A binder aimed at the edge of a β-sheet has a mixed chemical problem to solve. It must satisfy exposed backbone groups, cover small hydrophobic patches and accommodate the polar side chains between them. The target here is the phosphocarrier protein HPr from Bacillota, and the binder is a nanobody of 125 residues. All structures and outcomes described here are computed, and none is measured.

Target sequence: MKEMLVTIVNDTGLHARPAAQFVQRAQRFKADISVKKEEMCVNGKSMIGILTLGANKGSQIKIIANGEDEVEAAKQLAEFVNSGLEE

Starting nanobody: QVQLVESGGGSVQAGGSLRLSCAASGSISDLMLFGWFRQAPGKEREGVAALHKGPRKTYYADSVKGRFTVSLDNAKNTVYLQMNSLKPEDTALYYCAAALVARKPVFRPELYDYWGQGTQVTVSA

Backbone model:
Amino acid sequence: MKEMLVTIVNDTGLHARPAAQFVQRAQRFKADISVKKEEMCVNGKSMIGILTLGANKGSQIKIIANGEDEVEAAKQLAEFVNSGLEE
Amino acid sequence: QVQLVESGGGSVQAGGSLRLSCAASGSISDLMLFGWFRQAPGKEREGVAALHKGPRKTYYADSVKGRFTVSLDNAKNTVYLQMNSLKPEDTALYYCAAALVARKPVFRPELYDYWGQGTQVTVSA
Repeated sequence: MKEMLVTIVNDTGLHARPAAQFVQRAQRFKADISVKKEEMCVNGKSMIGILTLGANKGSQIKIIANGEDEVEAAKQLAEFVNSGLEE
Repeated sequence: QVQLVESGGGSVQAGGSLRLSCAASGSISDLMLFGWFRQAPGKEREGVAALHKGPRKTYYADSVKGRFTVSLDNAKNTVYLQMNSLKPEDTALYYCAAALVARKPVFRPELYDYWGQGTQVTVSA
């Protein structure tokens, strides 16, 4: 299991197109991807899950990866969030 | 939309075993928390077992630890509860439940979005 703590920096947060971009990238990895905000944990490969998380600009989230490529998955997804989710 | 249907309940003598099944219609890939609850006559509903898909962790009430096992078969969209060494105190209506968002404490019924109708388990002395 690999965990990465990151802060949402883009204006839109994990909603709309930025959420879709995160989900699409998460789906490329073999590892199970979970995203935790506060006490809520959702499937990072699920658009419905990510939208329900309600992560806005300034929110702190934890990316949790479990599987073969867990280290690369957590690092790349954290870097993508830190880069502003292409917004 | 997810619909949950329990099966496998019935009557058994103390010391016996039963396996409950909870079949989901529709995909469970988005769901992160699965729970089994039970309610005996005159008592409040209580959590029995739960499975958190994120850390792949299972949780059990103290009263069933070592006797019950929760598991998930993703290919069959089915959650199981294996119940061994059954006691008359295990007699209850057993419910399967699931949630999109996993939160703790895992035995709070309010955290679950979908519920089955329940299946009766009766354990005679």

Numbering runs sequentially along each chain, without an antibody scheme. In CDR1, the binder's Ser29 hydrogen-bonds through its backbone to target Asn43, Asp30 hydrogen-bonds to target Ser46, and Met32 lies against target Val42 and Asn43. In CDR2, His52 touches target Cys41, while Arg56 forms a salt bridge with target Asp32 and rests on target Asn66. In CDR3, Val101 covers target Met40 and Val42, Ala102 pairs backbone to backbone with target Cys41, and Arg103 leans on target Met40. Every change is made in the binder, and each variant is compared with the parent sequence, the best design so far.

Ser29→Glu + Arg56→Asn + Ala102→Ile is predicted to be severely damaging. No reliable binding geometry emerges. Asparagine cannot keep the salt bridge to target Asp32, and the other two changes enlarge residues that bond through their backbones, but their effects cannot be separated.

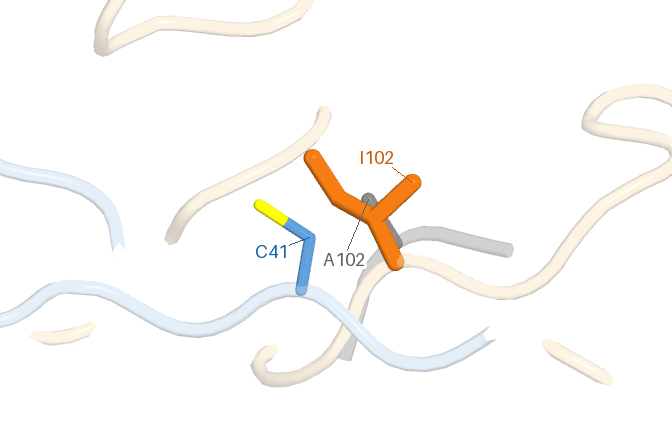
Ala102→Ile beside target Cys41, with the old side chain gray, the new one orange and the target's residues blue. Only one of the repeated predictions is pictured each time, with dashes for its possible hydrogen bonds; some don't hold up in repeat predictions, and the text doesn't count them.

Gly54→Asn + Pro55→Asn + Val101→Leu gives a large predicted loss, also without a dependable complex. The two CDR2 residues only graze the target in the parent sequence, whereas Val101 sits on target Met40 and Val42. Altered loop shape or altered packing could be responsible.

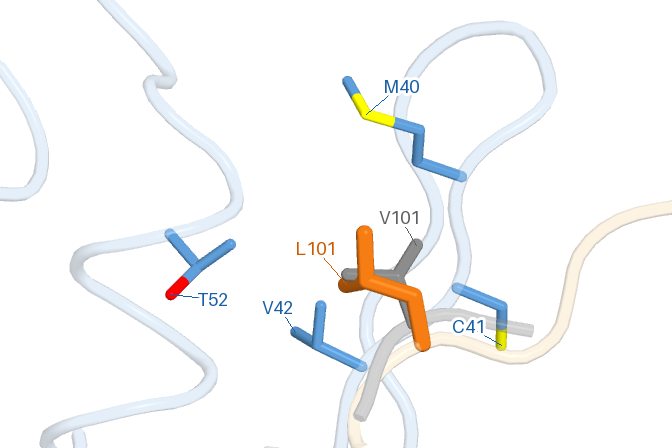
Val101→Leu with target Met40, Cys41, Val42 and Thr52.

Ala102→Val alone makes a far poorer predicted binder, whose placement is uncertain. Valine could in principle keep the backbone bond to target Cys41, so the contacts leave the loss unexplained.

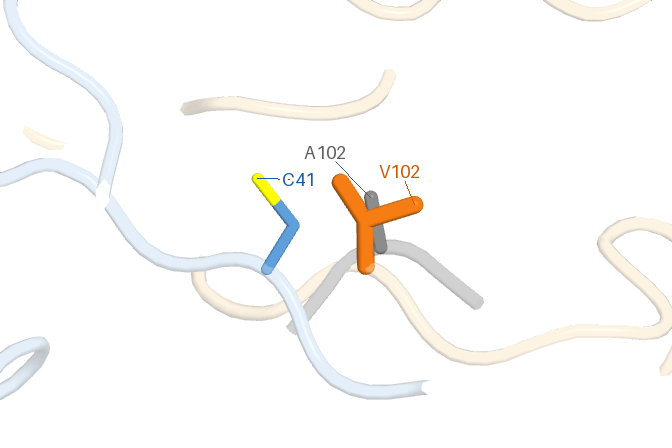
Ala102→Val next to target Cys41.

Pro55→Thr is predicted to be advantageous and becomes the parent sequence. Proline brushes target Asn66, and threonine brushes both target Asn66 and Met1. So small a difference in contact suggests that removing the proline ring may help by letting CDR2 settle differently. The neighbouring Gly54 now makes a backbone hydrogen bond to target Asn66.

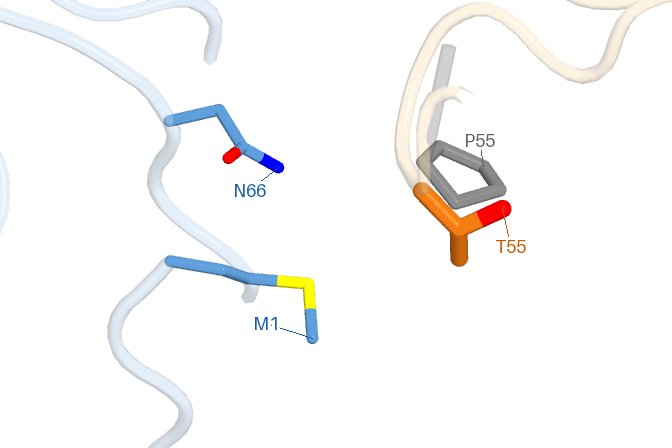
Pro55→Thr near target Met1 and Asn66.

With Gly54→Trp, the nanobody is expected to be a much weaker binder. Glycine's bond to target Asn66 brings this part of the loop close to the sheet, and the variant finds no convincing position. The indole ring is plausibly too bulky here.

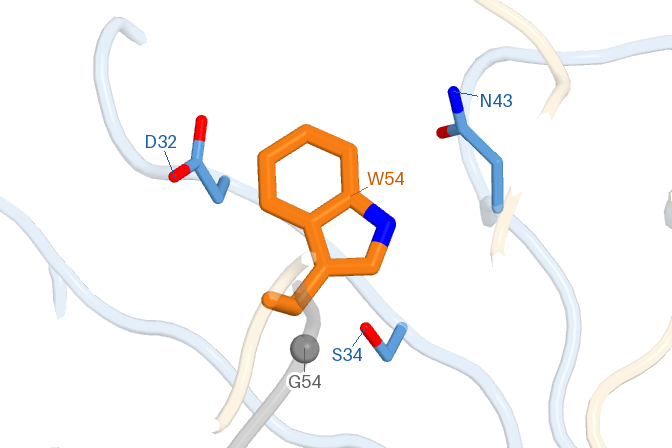
Gly54→Trp with target Asp32, Ser34 and Asn43.

Asp30→Pro brings a predicted loss. Proline still rests on target Ser46 but has no side-chain oxygen to accept its hydrogen bond, which is a likely cost. Elsewhere, the binder's Thr55 gains contact with target Met1 and His52 loses its packing on target Cys41.

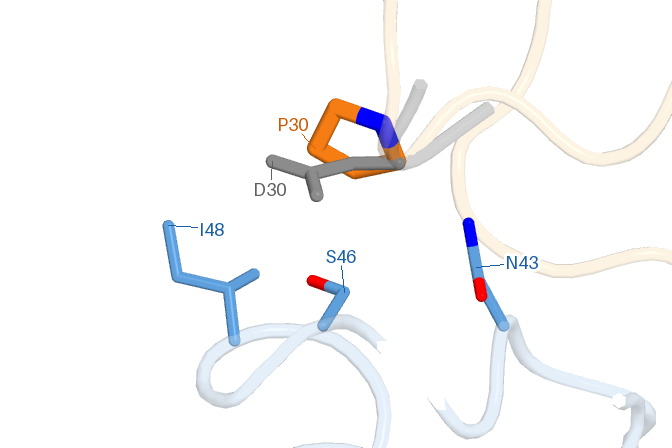
Ala102 aside, this view shows Asp30→Pro with target Asn43, Ser46 and Ile48.

Ala102→Val, this time alongside Thr55, is predicted to be strongly damaging. The backbone bond to target Cys41 survives, with no added contact from valine. The binder's His52 eases off target Cys41 as Thr55 meets target Met1, but these shifts do not clearly account for the loss.

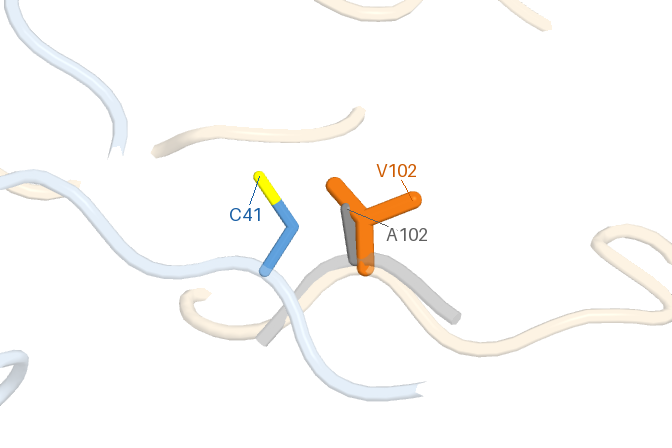
Ala102→Val and target Cys41.

Met32→Leu yields a better predicted binder and is carried forward. Leucine covers the same target residues as methionine, Cys41, Val42 and Asn43, and its less flexible side chain may seat CDR1 more firmly. The binder's Lys53 gains a salt bridge to target Asp32 and Thr55 settles on target Met1 and Ile64, although His52 loses its packing on target Cys41.

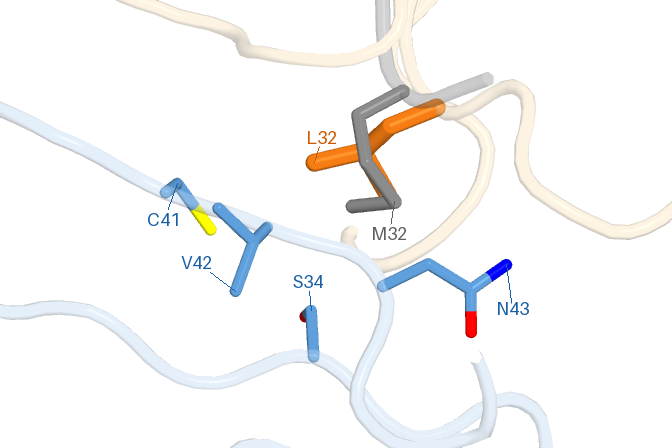
Met32→Leu against target Ser34, Cys41, Val42 and Asn43.

For Leu100→Glu, the predicted loss is large and no trustworthy complex forms. This CDR3 leucine only skims target Cys41, Val42 and Asn43. A carboxylate may be hard to hydrate there, or leucine may be needed to support the loop itself.

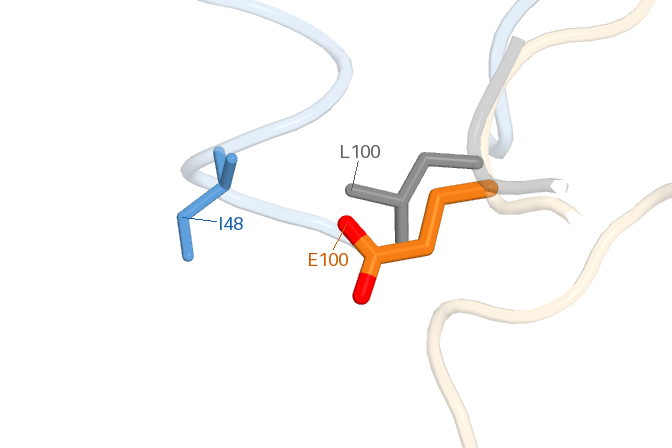
Leu100→Glu near target Ile48.

Val101→Met is expected to be a weaker binder. Valine rests on target Met40 in the parent sequence, and methionine extends the contact to target Val42 and Thr52. Touching more does not guarantee a better fit, and the long, flexible side chain may cost more to immobilize than it returns.

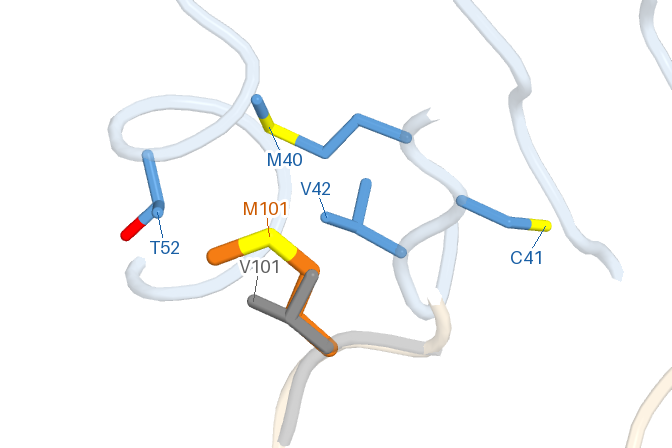
Val101→Met among target Met40, Cys41, Val42 and Thr52.

Leu32→Val + Ala102→Leu + Arg103→Tyr makes a much poorer predicted binder. The shorter Val32 no longer reaches target Cys41, Leu102 keeps the backbone pairing, and Tyr103 lies on target Met40, which arginine only grazes. The binder's His52 and Val101 gain packing, but Lys53 loses its salt bridge and Arg56 lets go of target Asn66. No single change can be blamed.

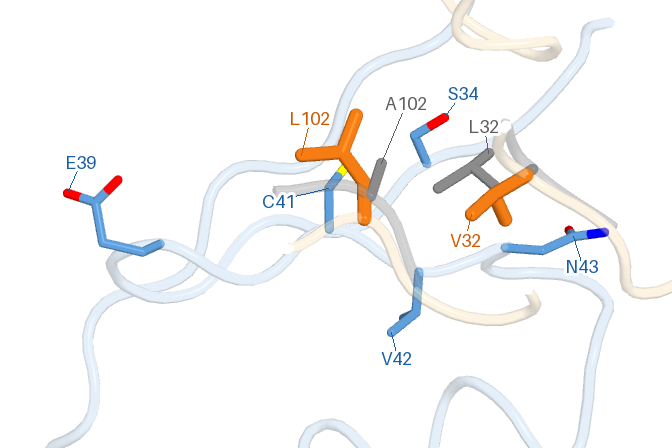
Leu32→Val and Ala102→Leu with target Ser34, Glu39, Cys41, Val42 and Asn43.

Ser29→Thr + Leu32→Pro + Arg56→Phe is predicted to be highly damaging, leaving no credible binding arrangement. Proline removes leucine's reach across the target strand and constrains CDR1, near the bond from Ser29 to target Asn43. Phenylalanine cannot supply arginine's salt bridge to target Asp32 or its hydrogen bond to the backbone of target Asn66. Any of these could contribute.

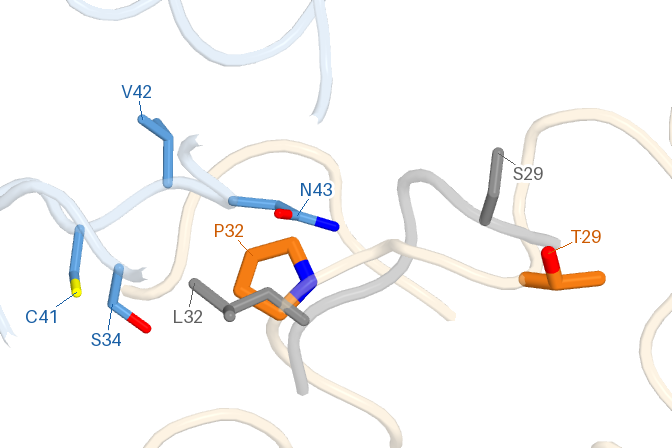
Leu32→Pro and Ser29→Thr with target Ser34, Cys41, Val42 and Asn43.

Val101→Ala results in a predicted loss. Alanine still touches target Met40, presumably burying less of it. Since methionine also falls short, this position seems to prefer valine's intermediate size and branched shape.

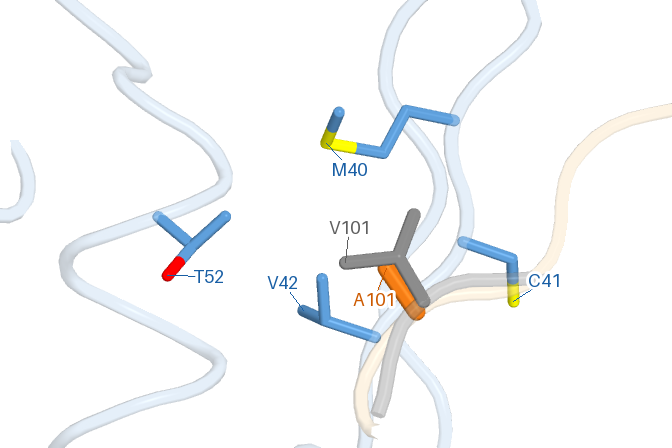
Val101→Ala with target Met40, Cys41, Val42 and Thr52.

Asp30→Glu + Leu32→Val + Ala102→Gly is expected to be a far weaker binder. The hydrogen bonds to target Ser46 and Cys41 remain, but Glu30 no longer packs on the serine and Val32 reaches only target Asn43. CDR2 loses contacts with target Asp32, Met1 and Asn66, though His52 regains target Cys41. The binder's Lys104 also approaches target Lys36, a potentially repulsive pairing. The cost may be spread over all three loops.

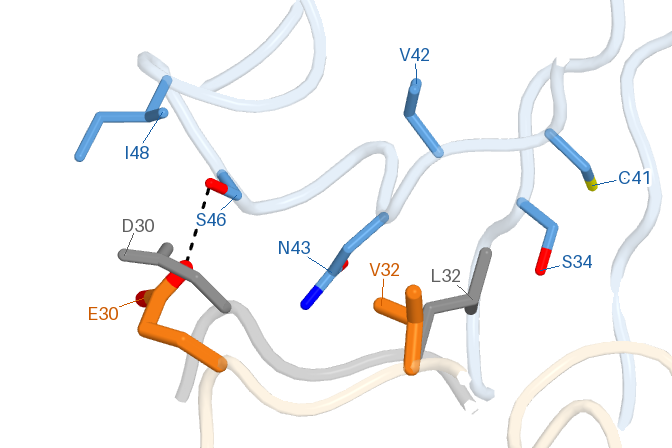
Leu32→Val and Asp30→Glu with target Ser34, Cys41, Val42, Asn43, Ser46 and Ile48.

Asp30→Glu on its own is a poorer predicted binder. Glutamate both hydrogen-bonds to and rests on target Ser46, as aspartate does, and the binder's Val101 gains contact with target Val42. The contacts do not explain the loss, though the extra methylene may make the same bond harder to hold.

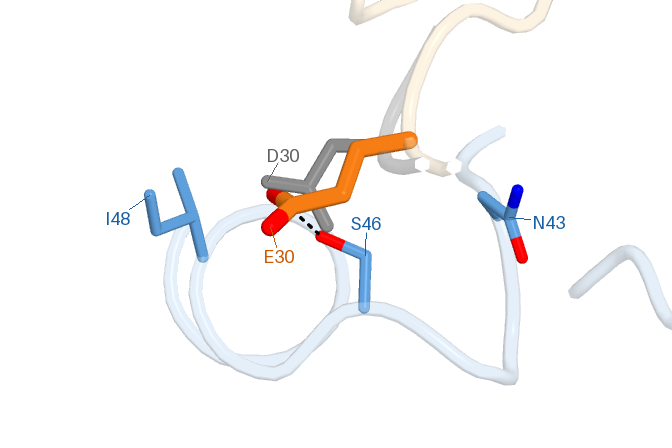
Asp30→Glu beside target Asn43, Ser46 and Ile48.

His52→Thr causes a large predicted loss. Histidine only lightly touches target Ser34 and Cys41, and threonine makes no lasting contact. The binder's Leu32, Lys53 and Thr55 also lose their respective contacts with target Asn43, Asp32 and Met1, suggesting that the histidine ring props its neighbours in place.

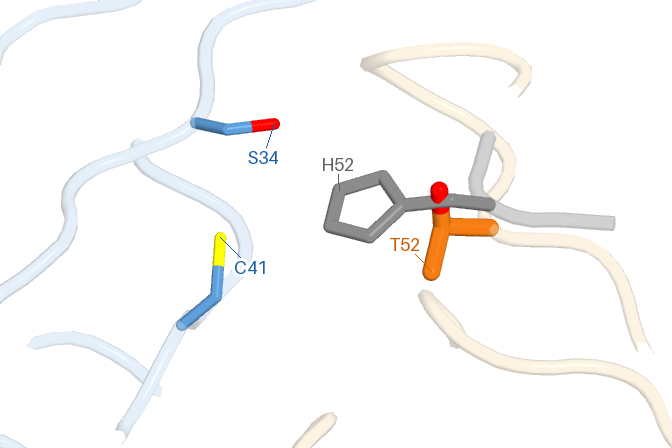
His52→Thr near target Ser34 and Cys41.

Gly54→Leu + Thr55→Met + Pro105→Gly is predicted to be very damaging. Leu54 keeps the backbone bond to target Asn66 but lays a hydrocarbon against the polar target Asp32 and Asn43, and the Lys53 salt bridge disappears. Met55 retains target Ile64 and loses target Met1. Position 105 has no lasting target contact, though glycine could loosen CDR3. New packing by the binder's Val101 and Lys104 does not make up the difference.

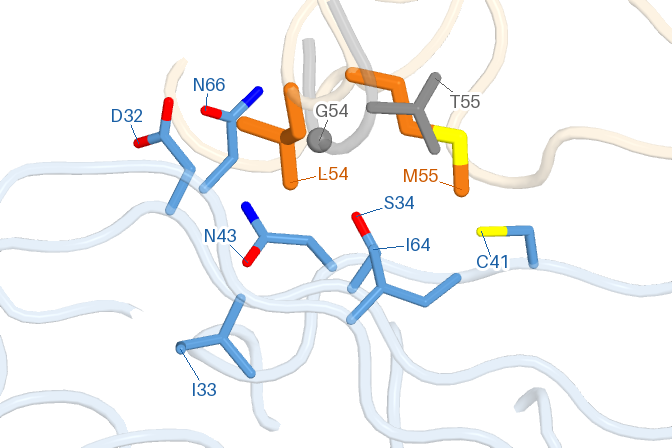
Gly54→Leu and Thr55→Met with target Asp32, Ile33, Ser34, Cys41, Asn43, Ile64 and Asn66.

Gly54→Asn + Ala102→Val + Lys104→Pro delivers a predicted gain and becomes the parent sequence. Asn54 keeps the backbone bond to target Asn66, rests on target Asp32, and adds hydrogen bonds to target Ser34 and the backbone of target Ile33. Val102 preserves the pairing with target Cys41, and Pro104 grazes target Glu39 where lysine had no steady contact. The binder's Val101 gains target Val42, while the Lys53 salt bridge, the Thr55 contact with target Ile64 and the Arg56 bond to target Asn66 are lost.

Asparagine's amide looks well matched to this polar patch, and proline may stiffen CDR3, but no variant isolates either. Both Asn54 and Val102 appear in earlier predicted losses, so their value seems to depend on the surrounding sequence.

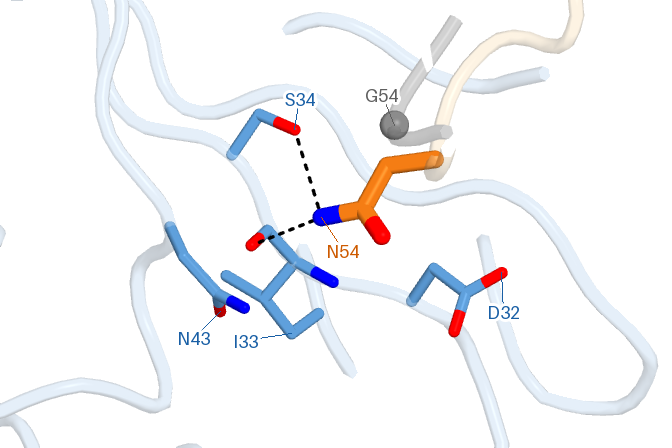
Gly54→Asn with target Asp32, Ile33, Ser34 and Asn43.

Asp30→Val is expected to be a much weaker binder. Valine cannot hydrogen-bond to target Ser46 and only grazes that residue and target Asn43, while the binder's Arg103 loses contact with target Glu39. Like proline, it suggests that a nonpolar side chain is a poor partner for this serine.

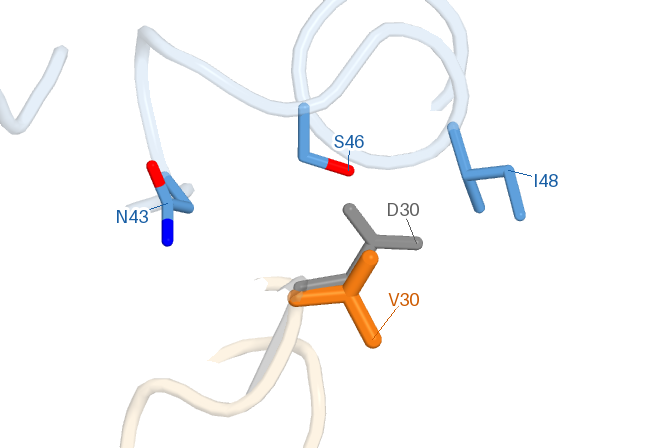
Asp30→Val beside target Asn43, Ser46 and Ile48.

The best design overall carries Met32→Leu + Gly54→Asn + Pro55→Thr + Ala102→Val + Lys104→Pro. It is a far better predicted binder than the starting nanobody, and its interface is modelled with confidence.

Final nanobody: QVQLVESGGGSVQAGGSLRLSCAASGSISDLLLFGWFRQAPGKEREGVAALHKNTRKTYYADSVKGRFTVSLDNAKNTVYLQMNSLKPEDTALYYCAAALVVRPPVFRPELYDYWGQGTQVTVSA

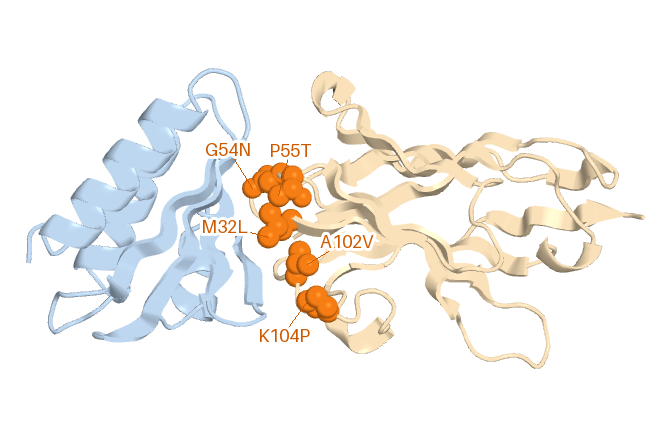
The whole final complex, with the target pale blue, the binder pale orange and the side chains that differ from the start as orange spheres.

The predictions favor a binder that holds the target strand from Met40 to Asn43 with hydrogen bonds and closely fitted hydrophobic side chains. The backbones of binder positions 29 and 102 bond to target Asn43 and Cys41. Leucine at binder position 32 covers target Cys41 through Asn43, valine at 101 covers target Met40 and Val42, and arginine at 103 rests on target Glu39. The polar flanks suit short polar side chains: aspartate at binder position 30 for target Ser46, threonine at 55 beside target Met1, and asparagine at 54 for target Asp32, Ile33 and Ser34. That asparagine is favored only as tested, together with Val102 and Pro104.

The predictions argue against nonpolar or longer side chains at binder position 30, bulky hydrophobic ones at 54, alanine or methionine at 101, and valine at 102 as a lone change. They also favor keeping the binder's His52 and Leu100, where replacement brings a large predicted loss even though each only lightly touches the target.